# Shaping a minibinder to a putative esterase

The surface this binder covers, on a putative esterase/lipase from Robiginitalea, is made mostly of loops, with a few helical and strand residues among them. Charged side chains lie beside aromatic rings and exposed backbone groups. The 89-residue binder meets it with its second, third and fourth helices and a connecting loop.

Target sequence: MSDHEPEYPTEKSVSYTTREPYFTLGNPHLGAGNTWIVFHGIGQLARFFLRNFNHLDLTRNYVLAPQAPSLYYTSDTYDRVGASWLTRENTQGHMENLLAYLDVMAAEEGLKDCNNLIAFGYSQGVSVLCRWVARRRITCRRIVLYAGRIPEELRPADFEHLPEGCRVELYHGDSDPMADKWGRKELADHARKVFGSRLEIINYRGGHELQRKWIREK

Starting binder: SDDDDDDDNRQIEAIMDRMAAMLDKSDGEEAENLRSMLRNIRRNRGSMSKEEIQDRLFMLYEIMVSDPELSNEEDREKLTELLRAFMKS

Modelled complex:
Amino acid sequence: MSDHEPEYPTEKSVSYTTREPYFTLGNPHLGAGNTWIVFHGIGQLARFFLRNFNHLDLTRNYVLAPQAPSLYYTSDTYDRVGASWLTRENTQGHMENLLAYLDVMAAEEGLKDCNNLIAFGYSQGVSVLCRWVARRRITCRRIVLYAGRIPEELRPADFEHLPEGCRVELYHGDSDPMADKWGRKELADHARKVFGSRLEIINYRGGHELQRKWIREK
Amino acid sequence: SDDDDDDDNRQIEAIMDRMAAMLDKSDGEEAENLRSMLRNIRRNRGSMSKEEIQDRLFMLYEIMVSDPELSNEEDREKLTELLRAFMKS
Repeated sequence: MSDHEPEYPTEKSVSYTTREPYFTLGNPHLGAGNTWIVFHGIGQLARFFLRNFNHLDLTRNYVLAPQAPSLYYTSDTYDRVGASWLTRENTQGHMENLLAYLDVMAAEEGLKDCNNLIAFGYSQGVSVLCRWVARRRITCRRIVLYAGRIPEELRPADFEHLPEGCRVELYHGDSDPMADKWGRKELADHARKVFGSRLEIINYRGGHELQRKWIREK
Repeated sequence: SDDDDDDDNRQIEAIMDRMAAMLDKSDGEEAENLRSMLRNIRRNRGSMSKEEIQDRLFMLYEIMVSDPELSNEEDREKLTELLRAFMKS
């Protein structure tokens, strides 16, 4: 009879320096224009996601798109690469790496000194945006949460650093099957709890798609 | 039941047929890559659970409706209708 249990592997880790891309539309400007940081959805690439922003006046709008760090083939013929921000494996460690990447990108682009930063998240990108702004205390003039969820662990205190004038917009399509699955009342209630008087909720006619008319200067 | 499985199969086929039609109207690198992804789902669906098929179809849906070069408003509305019906079944 066996009196032996199987051995489990030991996790070890190491730190190293990496280079990660991000993509831009337009050019940096002095003062009066907008700088956007935009977070794509699951399986997307930043260079394609930026097509949603190319109707903006790029003499007044500079758009930055970080690239989700987990690249993978989306087919068994190796024809397509997609990207994911996070997975269920080692989520906390990957979150810290993701936030560090965003911090370095933000420093490179001088976002701490930006008076007109707009943070825009689509779908899964909403959760990344919210966590970065909360945990790194990023100052924004405007936050756009499009077709996604605010992480359940976040509290009003996590956003007390935001300027008094910072507005938060939450968009969901009235026929979006993901909003139905997540629970529309629960989504709205949590958003109101977290953002309070900053919040405007927009229920547009449509599904999960990103409608260009809602990607706008205000 | 066998009737429920047949309904799911018809809904999945309707979604994939719509996606294929939308992609056939599109040119470019992303459209070609998404056609390959869709063929993969068709080829392997017999070994996939309903949940796995849902996950892959939702990823395709999100990519296609969030890229202005892959869909117009009418296509997005129809695909959304199909996805909503599938989620309710």

All structures and effects on binding here come from computation, not measurement. Each mutant is made from, and compared with, the best design so far, called the incumbent.

## 1. Positions 30 and 63

What follows from changing E to G at position 30 and I to L at position 63? The pair is expected to hurt. In helix 2, glycine gives up E30's salt bridge to target R80 and most of its packing against target F48. In helix 3, leucine rests on target Q44, whereas isoleucine rests on G43. Either change could be responsible.

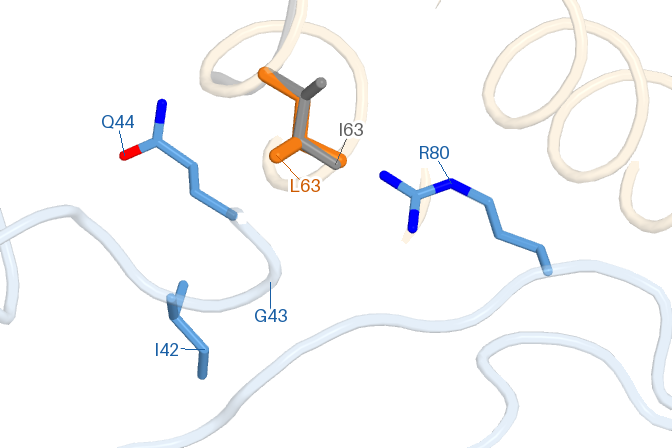
I to L at position 63 near target G43 and Q44, with the old side chain gray, the new one orange and target residues blue. Dashes in these pictures mark polar contacts in a single prediction; the text goes by what most predictions agree on, which may be fewer bonds.

## 2. Position 63

What about I to A at position 63? Binding is predicted to be impaired. The mutant has no reliable placement on the target, so its contacts are unknown. Alanine may be too small to replace isoleucine's packing against target G43.

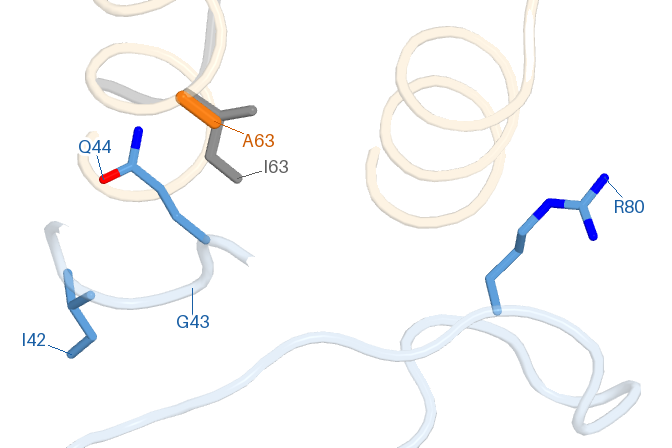
I to A at position 63, beside target I42, G43 and Q44.

## 3. Positions 43 and 62

How does the binder take R to Q at position 43 with E to P at position 62? The combination is expected to hurt badly. In the incumbent, R43 forms a salt bridge with target D76, while E62 hydrogen-bonds to target S123, H208 and the I42 backbone. The mutant's pose is uncertain. Glutamine removes a charge and proline may distort helix 3, but their effects cannot be separated.

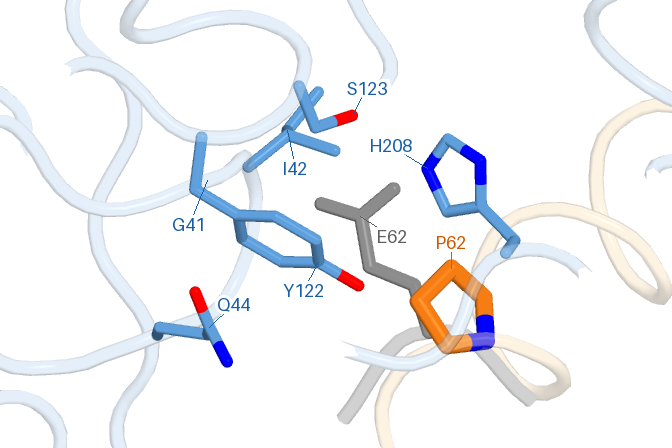
E to P at position 62, among target I42, Y122, S123 and H208.

## 4. Position 59

Does M to V at position 59 matter? Predicted binding hardly moves. This helix 3 methionine only grazes target I42, G43 and Y72, and valine still brushes I42 and G43. There seems little to lose here, and the incumbent stays.

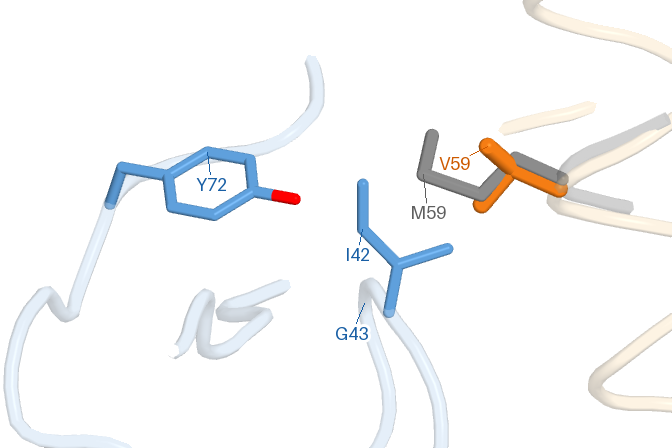
M to V at position 59, near target I42, G43 and Y72.

## 5. Position 36

What does S to A at position 36 do? It is expected to make little difference. Alanine drops the serine's hydrogen bonds to target T77 and D79 but still packs against D79. Water may satisfy those polar groups about as well as serine does. The change is not kept.

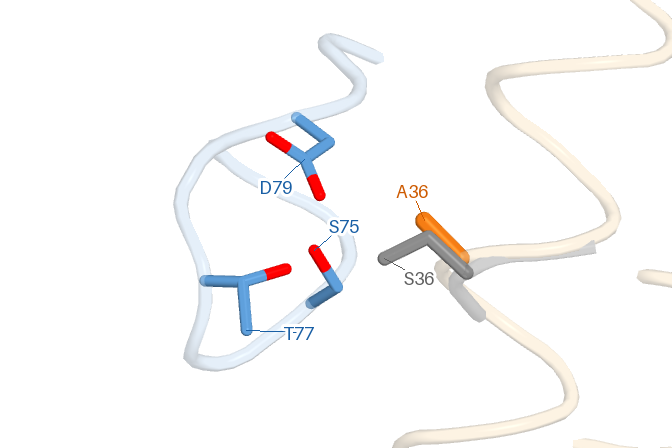
S to A at position 36, facing target S75, T77 and D79.

## 6. Position 33

And N to F at position 33? This change is predicted to impair binding. N33, in helix 2, lies against target R80. The phenylalanine mutant cannot be placed with confidence, so crowding by the larger ring is only a possible explanation.

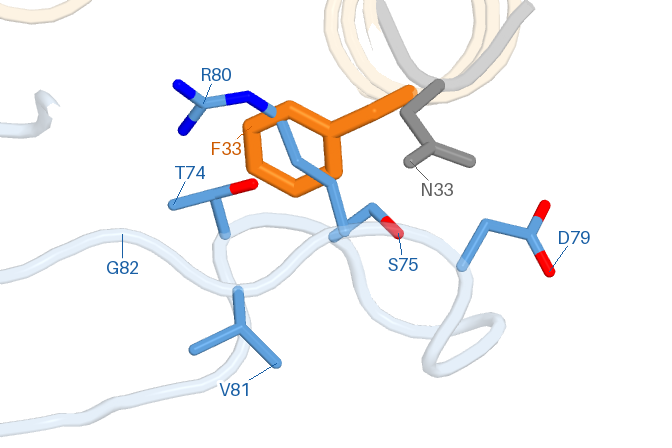
N to F at position 33 near target D79 and R80, with the mutant overlaid on the earlier design's pose.

## 7. Position 66

What comes of S to F at position 66? A large loss of binding is predicted. At the end of helix 3, serine hydrogen-bonds to target Q44, bonds through its backbone to N52 and packs against Y122. No dependable pose emerges for the mutant. Phenylalanine lacks the hydroxyl and probably overfills the site.

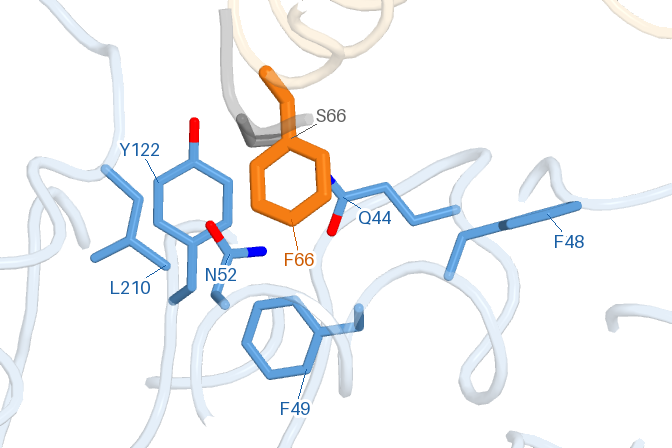
S to F at position 66, surrounded by target Q44, F48, N52 and Y122.

## 8. Position 59

How does M to I at position 59 compare? Binding is expected to stay about level. Isoleucine just skims target I42, and binder S36 loses its packing on target D79. Like valine, it suggests that this position contributes little, and the incumbent remains.

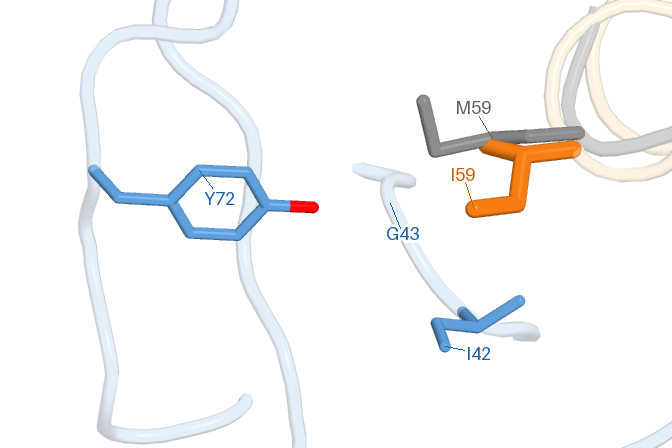
M to I at position 59, near target I42, G43 and Y72.

## 9. Positions 30 and 40

What happens with E to Q at position 30 and N to S at position 40? Together they are predicted to leave binding much as it is. Q30 keeps the packing on target F48 but loses the salt bridge to R80. S40, also in helix 2, still touches target S75 and hydrogen-bonds to the backbone of D76, where asparagine meets the side chain. The pair is not adopted.

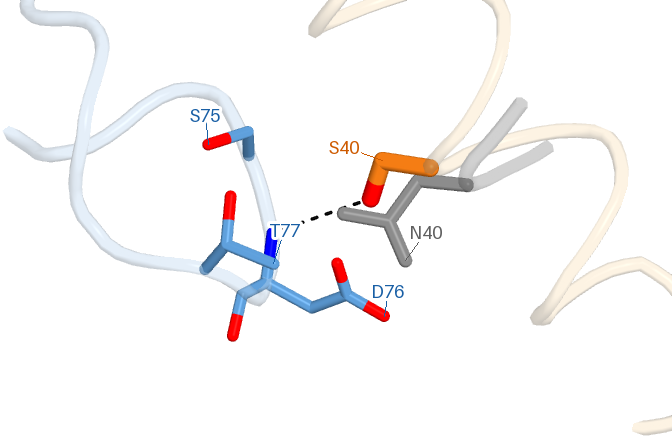
N to S at position 40, beside target S75, D76 and T77.

## 10. Position 40

What does N to S at position 40 do alone? It is predicted to improve binding greatly, and this mutant becomes the incumbent. Serine hydrogen-bonds to both the backbone and the side chain of target D76. Binder R56 gains a bond to the target T74 backbone, although binder Y61 loses contact with target P177. The shorter side chain may let this target loop settle closer. The previous mutant differs only at position 30, so glutamine there appears to cancel the gain.

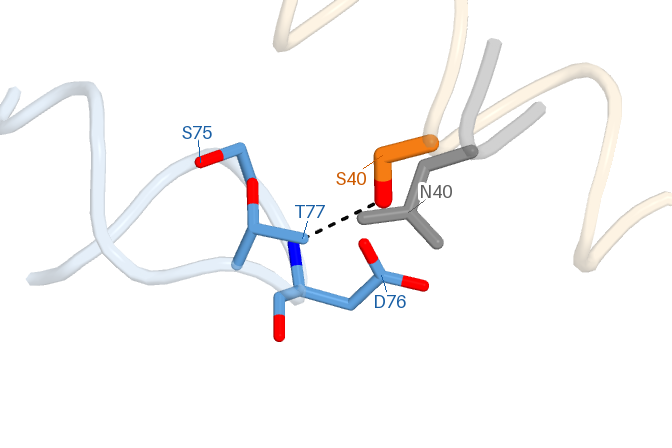
N to S at position 40, with target S75, D76 and T77.

## 11. Position 44

What is the effect of N to K at position 44? No real shift in binding is expected. At the end of helix 2, asparagine hydrogen-bonds to target D76. Lysine merely leans on that residue and forms no salt bridge, despite the opposite charge. N44 stays.

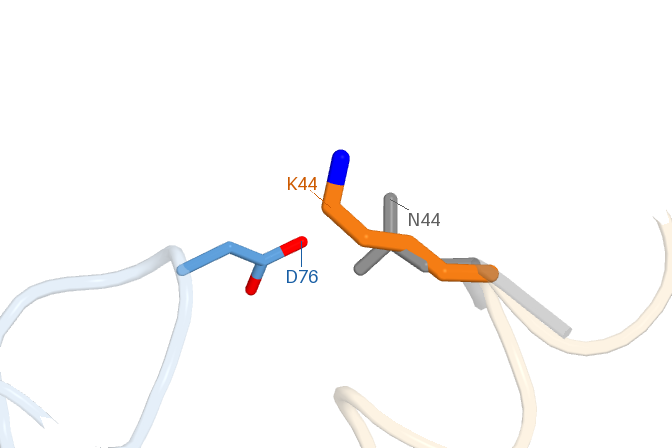
N to K at position 44, next to target D76.

## 12. Position 62

How does E to Q at position 62 fare? It is expected to help, and joins S40 in the incumbent. Glutamine keeps the hydrogen bonds to target S123 and the I42 backbone, along with the packing on Y122 and H208. It loses the bond to H208 and adds contact with G41, while binder T80 packs on target G207. A neutral amide plausibly costs less to bury here than a carboxylate.

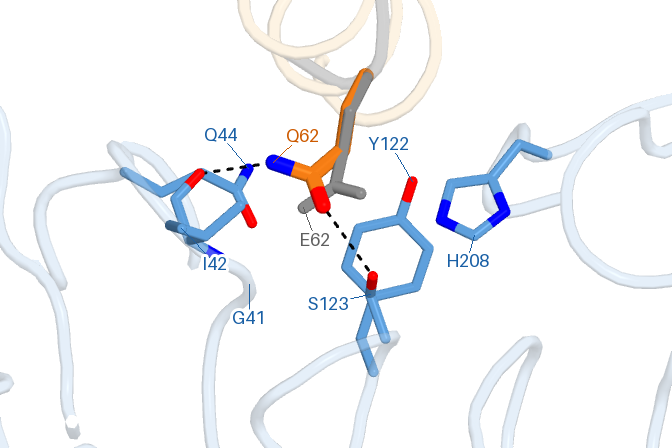
E to Q at position 62, among target G41, I42, Y122, S123 and H208.

## 13. Positions 30 and 62

What results from E to K at position 30 with Q to M at position 62? The pair is predicted to impair binding severely. K30 makes no lasting contact, and its charge now matches that of target R80. M62 packs against target I42, Y122 and H208 but loses glutamine's hydrogen bonds. Binder V65 and S66 also lose their hydrogen bonds to the target. Both changes are plausible causes.

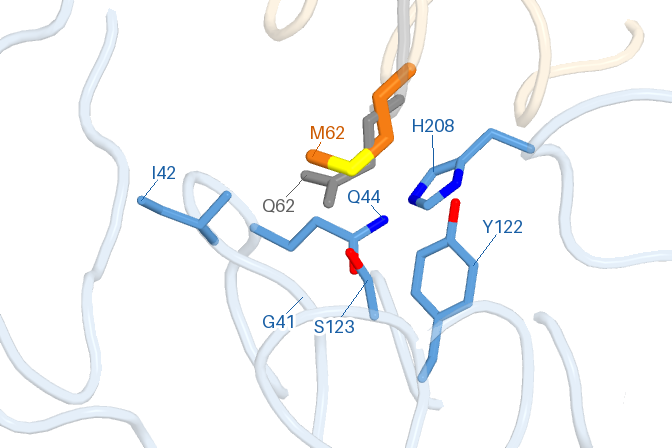
Q to M at position 62, among target I42, Y122, S123 and H208.

## 14. Positions 34 and 69

Where do L to V at position 34 and E to G at position 69 lead? They are expected to hurt a great deal. In helix 2, L34 packs on target R80, and in the loop after helix 3, E69 forms a salt bridge with target R51. Neither shorter replacement holds a contact, and binder P68 also slips off R51. The loss may come from either site or both.

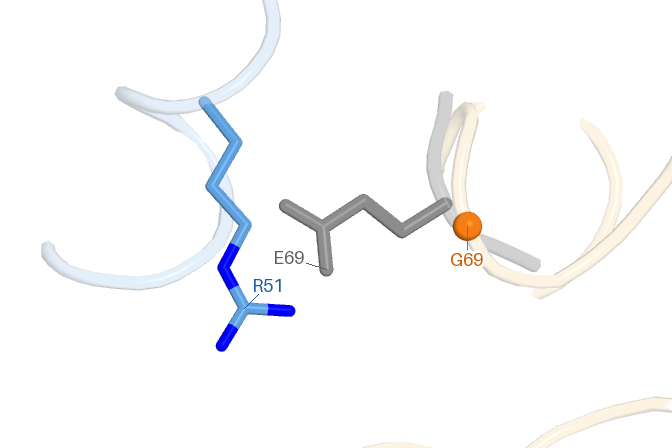
E to G at position 69, opposite target R51.

## 15. Position 61

What does Y to F at position 61 bring? Predicted binding falls sharply. The ring, in helix 3, still packs on target H208, but without the hydroxyl its hydrogen bond to the H208 backbone disappears. Binder V65, P68 and T80 lose contacts too, while binder M87 gains one with target M178. The hydroxyl probably helps align this part of the interface.

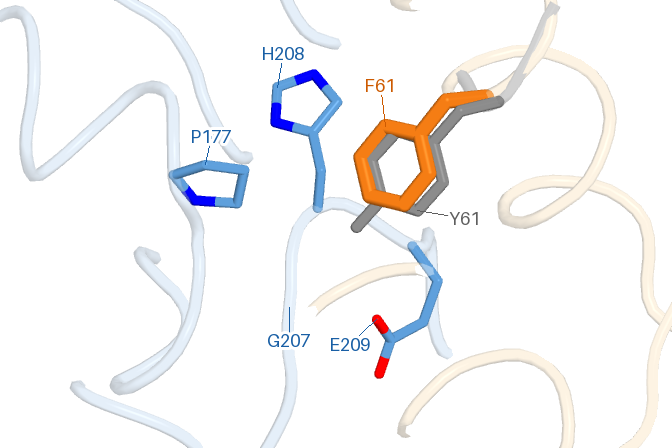
Y to F at position 61, alongside target G207, H208 and E209.

## 16. Positions 36 and 53

What of S to A at position 36 with I to M at position 53? The pair is predicted to improve binding, and both changes enter the incumbent. A36 keeps its packing on target D79 while giving up hydrogen bonds to S75, T77 and D79. Position 53, in helix 3, has no stable target contact before or after. Elsewhere, binder R76 gains a bond to the target L210 backbone. The contacts at the changed positions do not explain the gain. Alanine alone is neutral in the starting design, but that background differs, so neither change can take the credit.

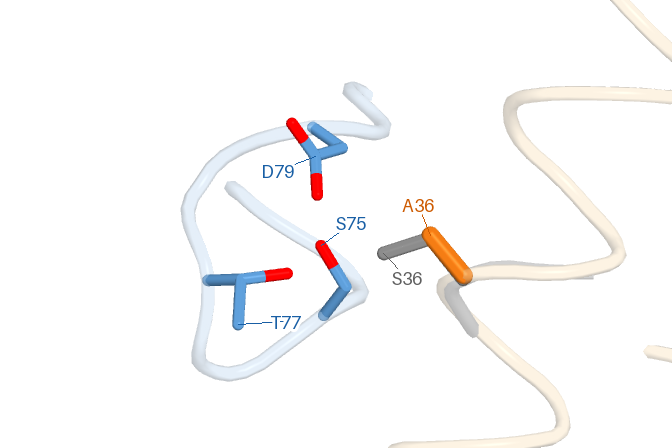
S to A at position 36, facing target S75, T77 and D79.

## The resulting design

The best design carries A36, S40, M53 and Q62. Its modelled interface is confident, and it is predicted to bind far better than the start.

Final binder: SDDDDDDDNRQIEAIMDRMAAMLDKSDGEEAENLRAMLRSIRRNRGSMSKEEMQDRLFMLYQIMVSDPELSNEEDREKLTELLRAFMKS

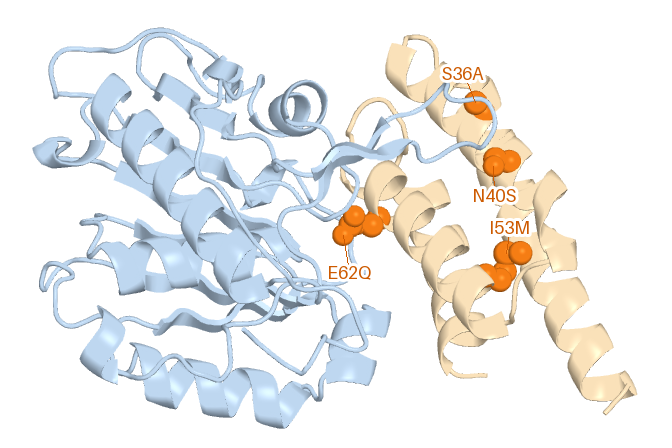
The whole final complex, with the target pale blue, the binder pale orange and the side chains that differ from the start as orange spheres.

## What this target wants

In helix 3, the predictions favor side chains that combine packing with hydrogen bonding. Binder position 61 wants tyrosine, whose hydroxyl reaches the target H208 backbone. Position 62 prefers neutral glutamine against target S123 and I42, and position 66 suits a small polar serine beside target Q44.

In helix 2, they favor serine at position 40, close to target D76, and glutamate at position 30, paired with target R80. Keeping binder L34, R43 and E69 is prudent, though each is changed only in combination. Positions 36, 44 and 59 tolerate the replacements tried.

The predictions argue against phenylalanine at binder positions 33, 61 and 66, and against shrinking I63 to alanine. Proline and methionine at position 62 are also suspect, since each appears only in a pair with a large predicted loss.